# Shaping a nanobody against a QdtA cupin domain

The target is a sugar 3,4-ketoisomerase QdtA cupin domain-containing protein from Hymenobacter, possibly just one domain of it.

Target sequence: MSMFINHESVQGKFEVIDSFAIPRRKEFYLIGLITEGLIQEGWHAHIPLNGSLTLAVKIERVEYVLKAQQEYPVLVIAAQDEELDLLLSLSVGSEQVIISTEGAE

The binder is a nanobody of 118 residues, numbered sequentially along the chain rather than by an antibody scheme.

Starting sequence: QVQLVETGGGLVQPGGSLKLSCAASGSISRFNVLGWYRQAPGKQRELVATMVPGWGTASEDSVKGRFTISRDNAKNTVYLQMNSLKPEDTAVYYCNAETYRYGRTEYWGQGTQVTVSS

Backbone model:
């Protein structure tokens, strides 16, 4: 139930370049670059919400896309309804996202 | 422009209960984050409890099990049920609402005083 990061579980950092959704698939996508460490399916990405809280989202899978002749990892996250609305409203981009083995408590 | 007005504060004995209400001048269903903060004299304002529709709620460790945030969308009201009150809960309590639609916008109430004293 916590929206705080357990720093001991941190495995990497992901710089988000762009984000979008496919609502019919109930999926939200983060396109970016691994700037530190690792990312892995089943781990969690921590998206900044405000100065006190982050949103922990599970990485359902990692895909790769070709953009401007460069291959980018894409974190795929299951989301719908109010969850998806908030993620889209945040307009995630040009941000560092912490990757950890643990989600919110 | 949305206005938030807190009510329900007051003087209460240790161990007592209070229920704070935050009435909004418009629909609260449009907000992505609802919350209660408090500020004791000489301290910084701190998050007490928050509700992120679709995600859940969170509360500060010192109030877990004692305070519960809730809402009634039909009445455009957010609540904070405070049980087992302690002197250290004495503070001005503020309602907060945030939306990220059309950029981040936040609204604060004027606050309501809660005093826990024997």
């Amino acid at each position: 139930m916590s929206m705080f990061i357990n720093h001991e579980s941190v495995q990497g950092k992901f710089e988000v370049i762009d984000s979008f959704a496919i609502p019919r698939r109930k999926e939200f996508y983060l396109i970016g670059l691994i700037t530190e460490g690792l990312i892995q399916e089943g781990w969690h990405a921590h998206i900044p919400l405000n100065g006190s809280l982050t949103l922990a989202v599970k990485i359902e899978r990692v895909e790769y896309v070709l953009k401007a002749q460069q291959e980018y990892p894409v974190l795929v996250i299951a989301a719908q309804d109010e969850e998806l609305d908030l993620l889209l409203s945040l307009s995630v981009g040009s941000e560092q996202v912490i990757i950890s083995t643990e989600g919110a408590e | 422009q949305v206005q938030l007005v807190e009510t329900g504060g007051g003087l209460v004995q240790p161990g007592g209960s209070l229920k704070l209400s935050c009435a909004a001048s418009g629909s609260i269903s449009r907000f992505n984050v609802l919350g209660w903060y408090r500020q004791a004299p000489g301290k910084q304002r701190e998050l007490v409890a928050t509700m992120v529709p679709g995600w859940g709620t969170a509360s500060e460790d010192s109030v877990k099990g004692r305070f519960t945030i809730s809402r009634d969308n039909a009445k455009n009201t957010v609540y904070l049920q405070m049980n087992s009150l302690k002197p250290e809960d004495t503070a001005v309590y503020y309602c907060n609402a945030e939306t990220y639609r059309y950029g981040r916008t936040e609204y604060w109430g004027q606050g309501t005083q809660v005093t826990v004293s024997s």

The target's site combines helical residues (E82, E83, D85, L86, L87, S89, L90), strand residues (L49, N50, L53, L55, V57) and loop residues (M1, M3, S52). Much of it is hydrophobic, with acidic groups along the helical part.

All structures and binding outcomes here come from computation, not experiment. Each candidate alters the best binder so far, called the parent, and is compared with it.

## 1. Y100→G

Replacing Y100 in the binder's CDR3 with glycine is predicted to diminish binding. The tyrosine lies against target L49, L86, S89 and L90 and hydrogen-bonds to the L49 backbone. Glycine has no side chain to cover this patch, and the candidate cannot be placed reliably. Y100 stays.

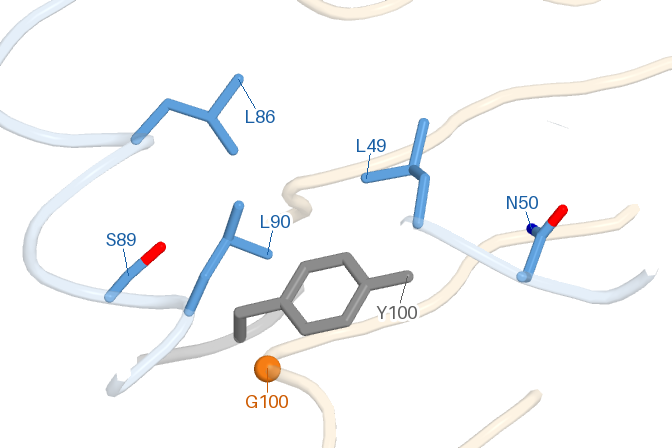
Y100→G near target L49, L86, S89 and L90, with the old side chain gray, the new one orange and target residues blue. Only one of the repeated predictions is pictured each time, with dashes for its possible hydrogen bonds; only those that persist from model to model count as bonds in the text.

## 2. E98→I

With E98→I in CDR3, computed binding is essentially unchanged. Isoleucine rests against target N50 where glutamate made a hydrogen bond. Binder R104 picks up a bond to N50, while binder R101 loses its salt bridge to target D85. These shifts may offset one another, and the parent is retained.

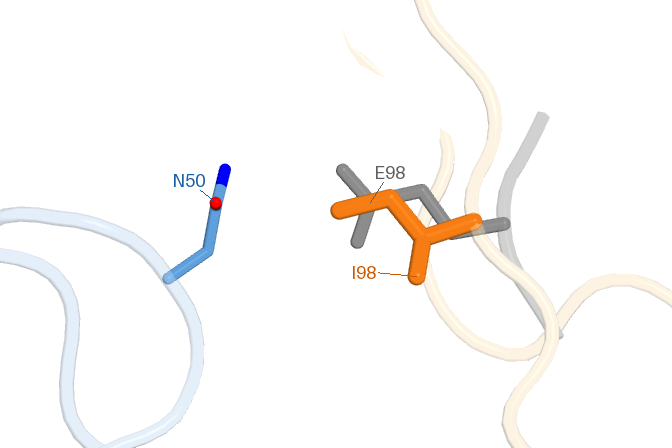
E98→I beside target N50.

## 3. W55→F

In CDR2, W55→F is expected to help. Tryptophan contacts target L55, V57, E83, L86 and L87, and phenylalanine keeps all but V57. The smaller ring may sit more comfortably among the leucines, though the contacts alone do not explain the gain. This candidate becomes the parent.

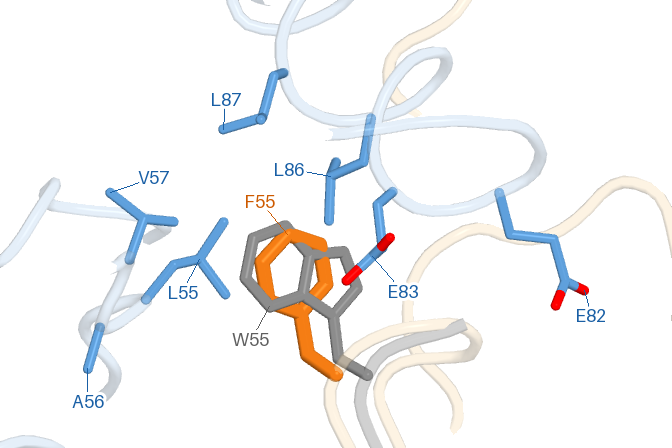
W55→F among target L55, V57, E83, L86 and L87.

## 4. Y100→H

The predicted effect of Y100→H is negative. Histidine still reaches target S89 and L90 but loses L49, including the backbone bond, and L86. Elsewhere, binder V52 meets target M3 and binder F55 meets target V57. A smaller, more polar ring probably covers the leucines less well, and the change is dropped.

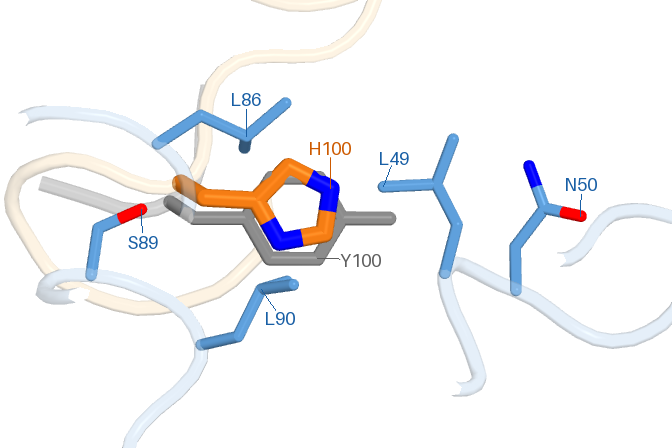
Y100→H near target L49, L86, S89 and L90.

## 5. F55→P

Computed binding goes down sharply with F55→P. The ring that nestled against target L55, E83, L86 and L87 is gone, and no dependable pose emerges. Proline has little reach and may also distort CDR2. The parent keeps F55.

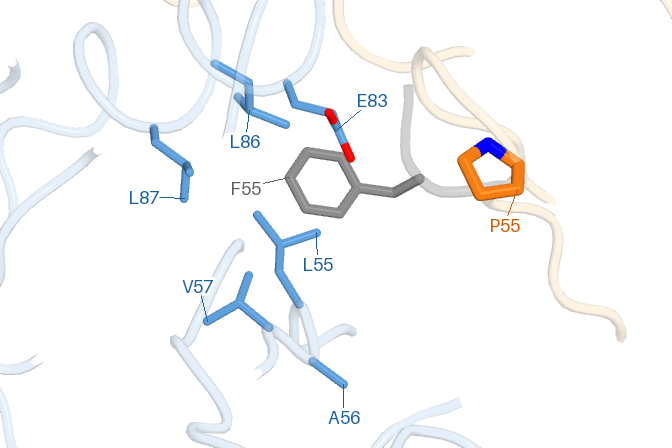
F55→P overlaid on the parent's pose, near target L55, E83, L86 and L87.

## 6. Y100→L

The Y100→L candidate is far inferior by the score. Its placement is uncertain, so nothing can be seen to replace tyrosine's contacts with target L49, L86, S89 and L90. Hydrophobicity alone seems insufficient here, and a broad, flat ring may be needed. Tyrosine remains.

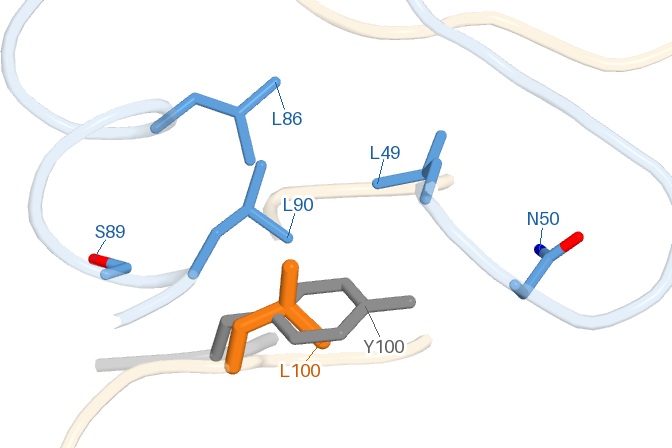
Y100→L near target L49, L86, S89 and L90.

## 7. N32→H

Changing N32 in CDR1 to histidine is predicted to boost binding. Both residues hydrogen-bond to target D85 and lie against L86, and binder P53 now also meets target E82. The imidazole may suit this boundary between acid and leucine by offering a donor with more packing surface. H32 is carried forward.

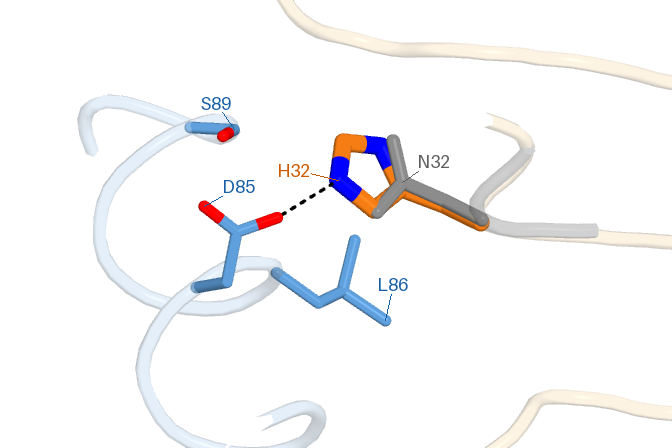
N32→H beside target D85, L86 and S89.

## 8. G54→Y

In CDR2, G54→Y is expected to hurt badly. Glycine only grazes target E82 and E83, and the tyrosine candidate finds no convincing pose. There may be no room for a ring, or the loop may need glycine's backbone freedom. The change is discarded.

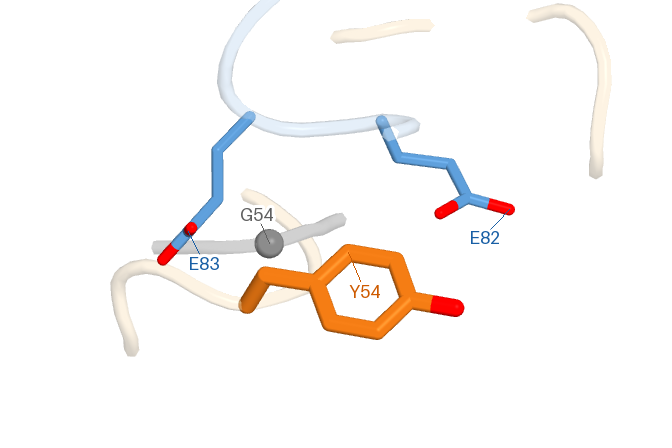
G54→Y next to target E82 and E83.

## 9. V33→E and V52→W

Together, V33→E in CDR1 and V52→W in CDR2 have a strongly negative predicted effect. In the parent, V33 touches target L49 and V52 touches target M1; the candidate has no trustworthy pose. A charge beside leucine or an oversized indole could be responsible, but the two cannot be separated. Neither is kept.

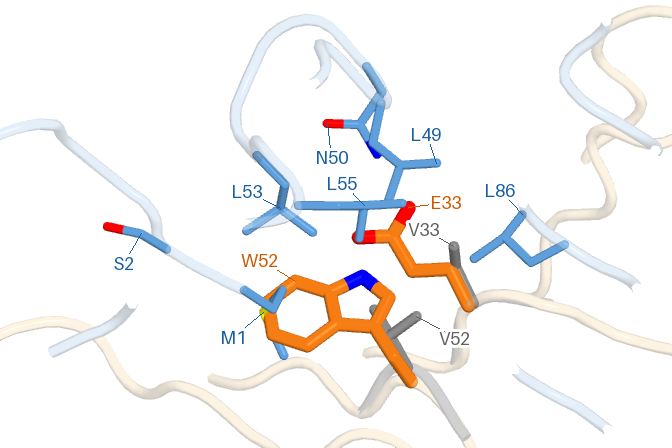
V33→E and V52→W overlaid on the parent's pose, near target M1, L49, L53 and L55.

## 10. P53→S

Computed binding goes up with P53→S in CDR2. Proline leans on target E82, whereas serine merely brushes E82 and L86. Around it, binder L47 gains target L53, binder V52 gains target L49, and the binder's G54 backbone bonds to E82. Binder V33 loses L49, and binder R71 loses its salt bridge to E82.

Serine contributes little directly, so removing proline's constraint plausibly lets the loop settle better. This is the new parent.

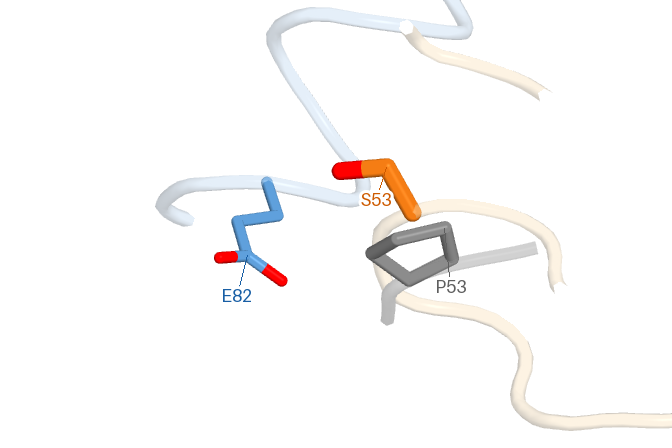
P53→S beside target E82.

## 11. V52→L

The binder change V52→L is predicted to diminish binding greatly. Valine touches target M1 and L49, while leucine holds only L49. That loss seems small for so large an effect, and valine's compact, β-branched shape may also matter. V52 stays.

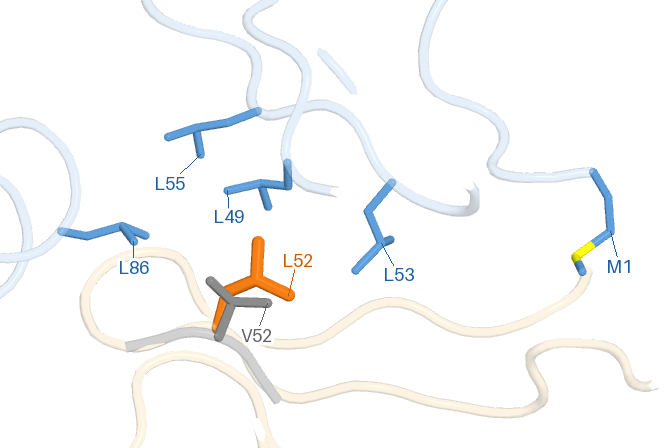
V52→L near target M1, L49, L53 and L55.

## 12. G54→Y

On the present parent, G54→Y is again far inferior by the score. The glycine backbone now hydrogen-bonds to target E82, while the tyrosine candidate cannot be confidently positioned. The repeat suggests that this spot rejects bulk whether proline or serine precedes it. Glycine is retained.

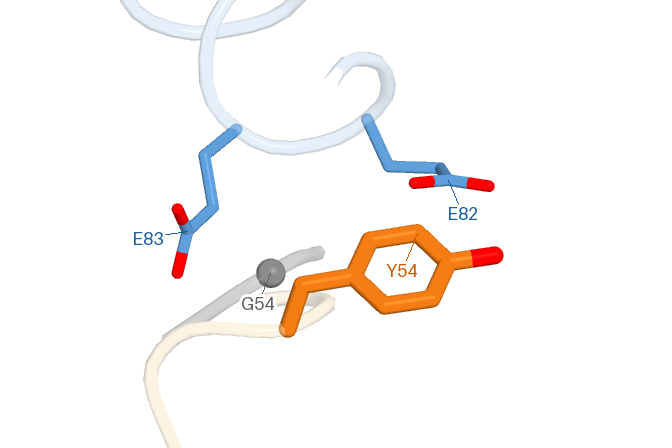
G54→Y beside target E82 and E83.

## 13. Y100→F and R104→H

The CDR3 pair Y100→F and R104→H is expected to help. Phenylalanine gives up the bond to the target's L49 backbone, but keeps L49, S89 and L90 and adds L86. Histidine, like arginine, scarcely reaches target N50. Binder framework residue Y37 gains a hydrogen bond to target S52.

The tyrosine hydroxyl appears dispensable, although neither change can be credited alone. Both pass into the parent.

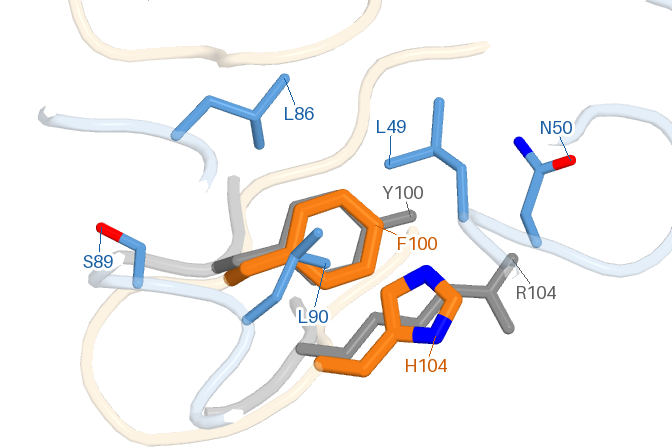
Y100→F and R104→H near target L49, N50, L86, S89 and L90.

## 14. F55→L

For F55→L, the predicted effect is negative. The new leucine keeps target L55 and E83 but lets go of V57, L86 and L87, and binder Y37 loses its bond to target S52. An aromatic ring seems better able to span from strand to helix, so F55 remains.

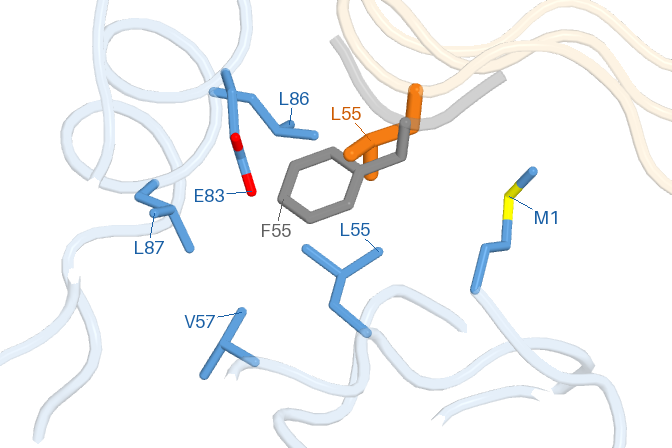
F55→L among target L55, V57, E83, L86 and L87.

## 15. F100→K

Computed binding goes down steeply with F100→K. Lysine touches the same target residues, L49, L86, S89 and L90, and even bonds to the L49 backbone, though binder Y37 loses target S52. Similar contacts can hide poor chemistry: a flexible, charged chain probably pays a desolvation cost among leucines. The change is rejected.

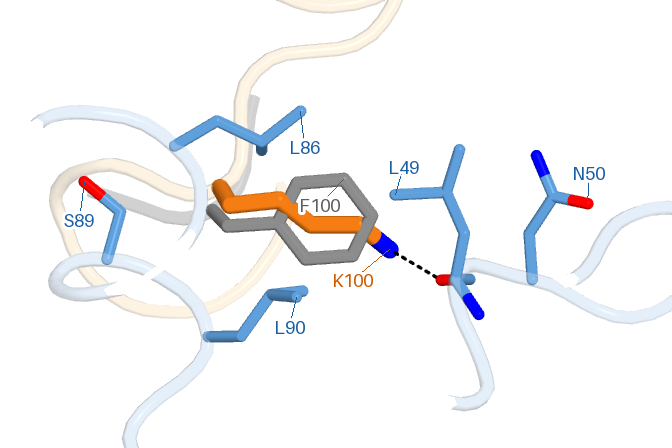
F100→K against target L49, L86, S89 and L90.

## 16. T50→P

At the start of CDR2, T50→P is expected to hurt. Proline keeps threonine's contact with target L53 and adds M3, but binder Y37 no longer bonds to target S52. Lacking a backbone NH, proline may disturb the binder's strand. The parent stands.

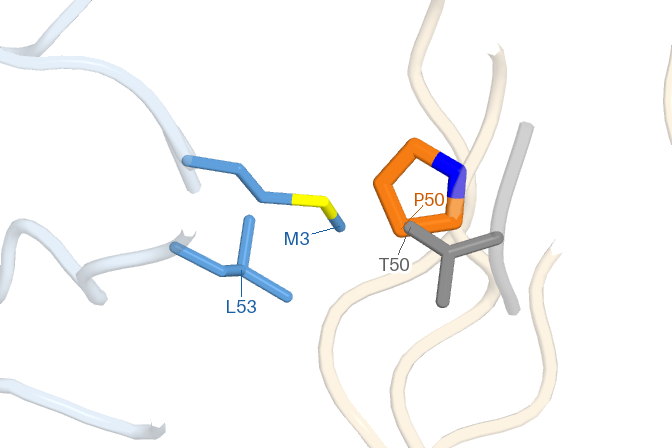
T50→P near target M3 and L53.

## 17. S53→A and F100→S

Combining S53→A with F100→S gives a candidate far inferior by the score, with no reliable pose. Binder S53 only skims target E82 and L86, whereas F100 covers target L49, L86, S89 and L90. Earlier results make the lost ring the likelier cause, but alanine is not tested alone. Both changes are dropped.

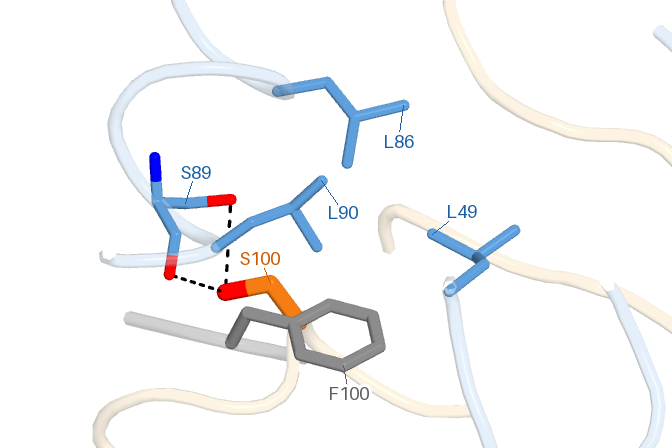
F100→S near target L49, L86, S89 and L90.

## 18. V52→T

The binder change V52→T is predicted to diminish binding. Threonine holds target M1 but loses L49, and the bond from binder Y37 to target S52 disappears. Since threonine resembles valine in shape and leucine also fares poorly, the position seems to need both compactness and a nonpolar surface. Valine is kept.

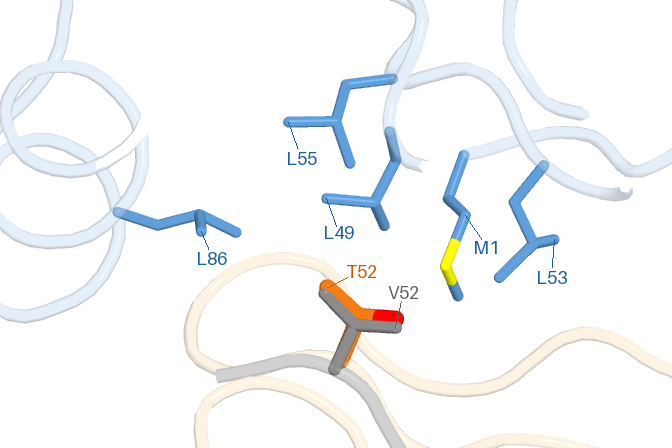
V52→T near target M1, L49, L53 and L55.

## What the target wants

The best design is candidate 13, carrying N32→H, P53→S, W55→F, Y100→F and R104→H. It is far superior to the start by the score, and its interface is modelled with confidence.

Final sequence: QVQLVETGGGLVQPGGSLKLSCAASGSISRFHVLGWYRQAPGKQRELVATMVSGFGTASEDSVKGRFTISRDNAKNTVYLQMNSLKPEDTAVYYCNAETFRYGHTEYWGQGTQVTVSS

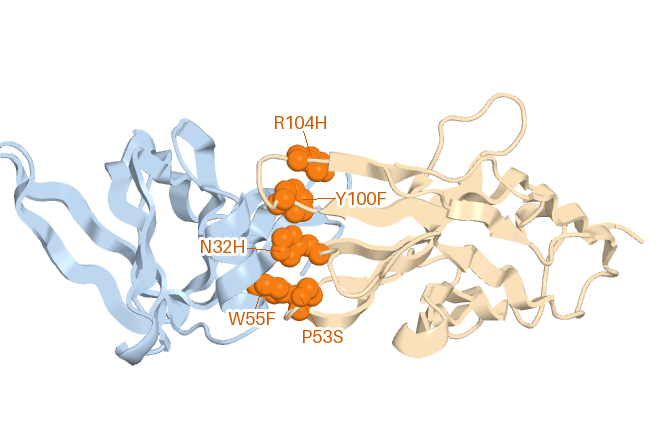
The final complex, with the target pale blue, the binder pale orange and side chains that differ from the start as orange spheres.

The predictions favor aromatic anchors at binder positions 55 and 100. F55 spans target L55, V57, E83, L86 and L87, and does better than tryptophan. F100 covers target L49, L86, S89 and L90, where tyrosine also serves. Binder V52 supplies a compact nonpolar contact with target M1 and L49, while binder V33, L47 and T50 add packing around target L49 and L53.

Polar links complete the modelled interface: binder H32 and R101 with target D85, binder Y37 with target S52, and binder E98 with target N50, though isoleucine does about as well there. In CDR2, the predictions favor serine over proline at 53 and glycine over tyrosine at 54.

They argue against proline at binder positions 50 and 55, leucine in place of either aromatic anchor, a small, polar or charged residue at 100, and a larger or more polar one at 52.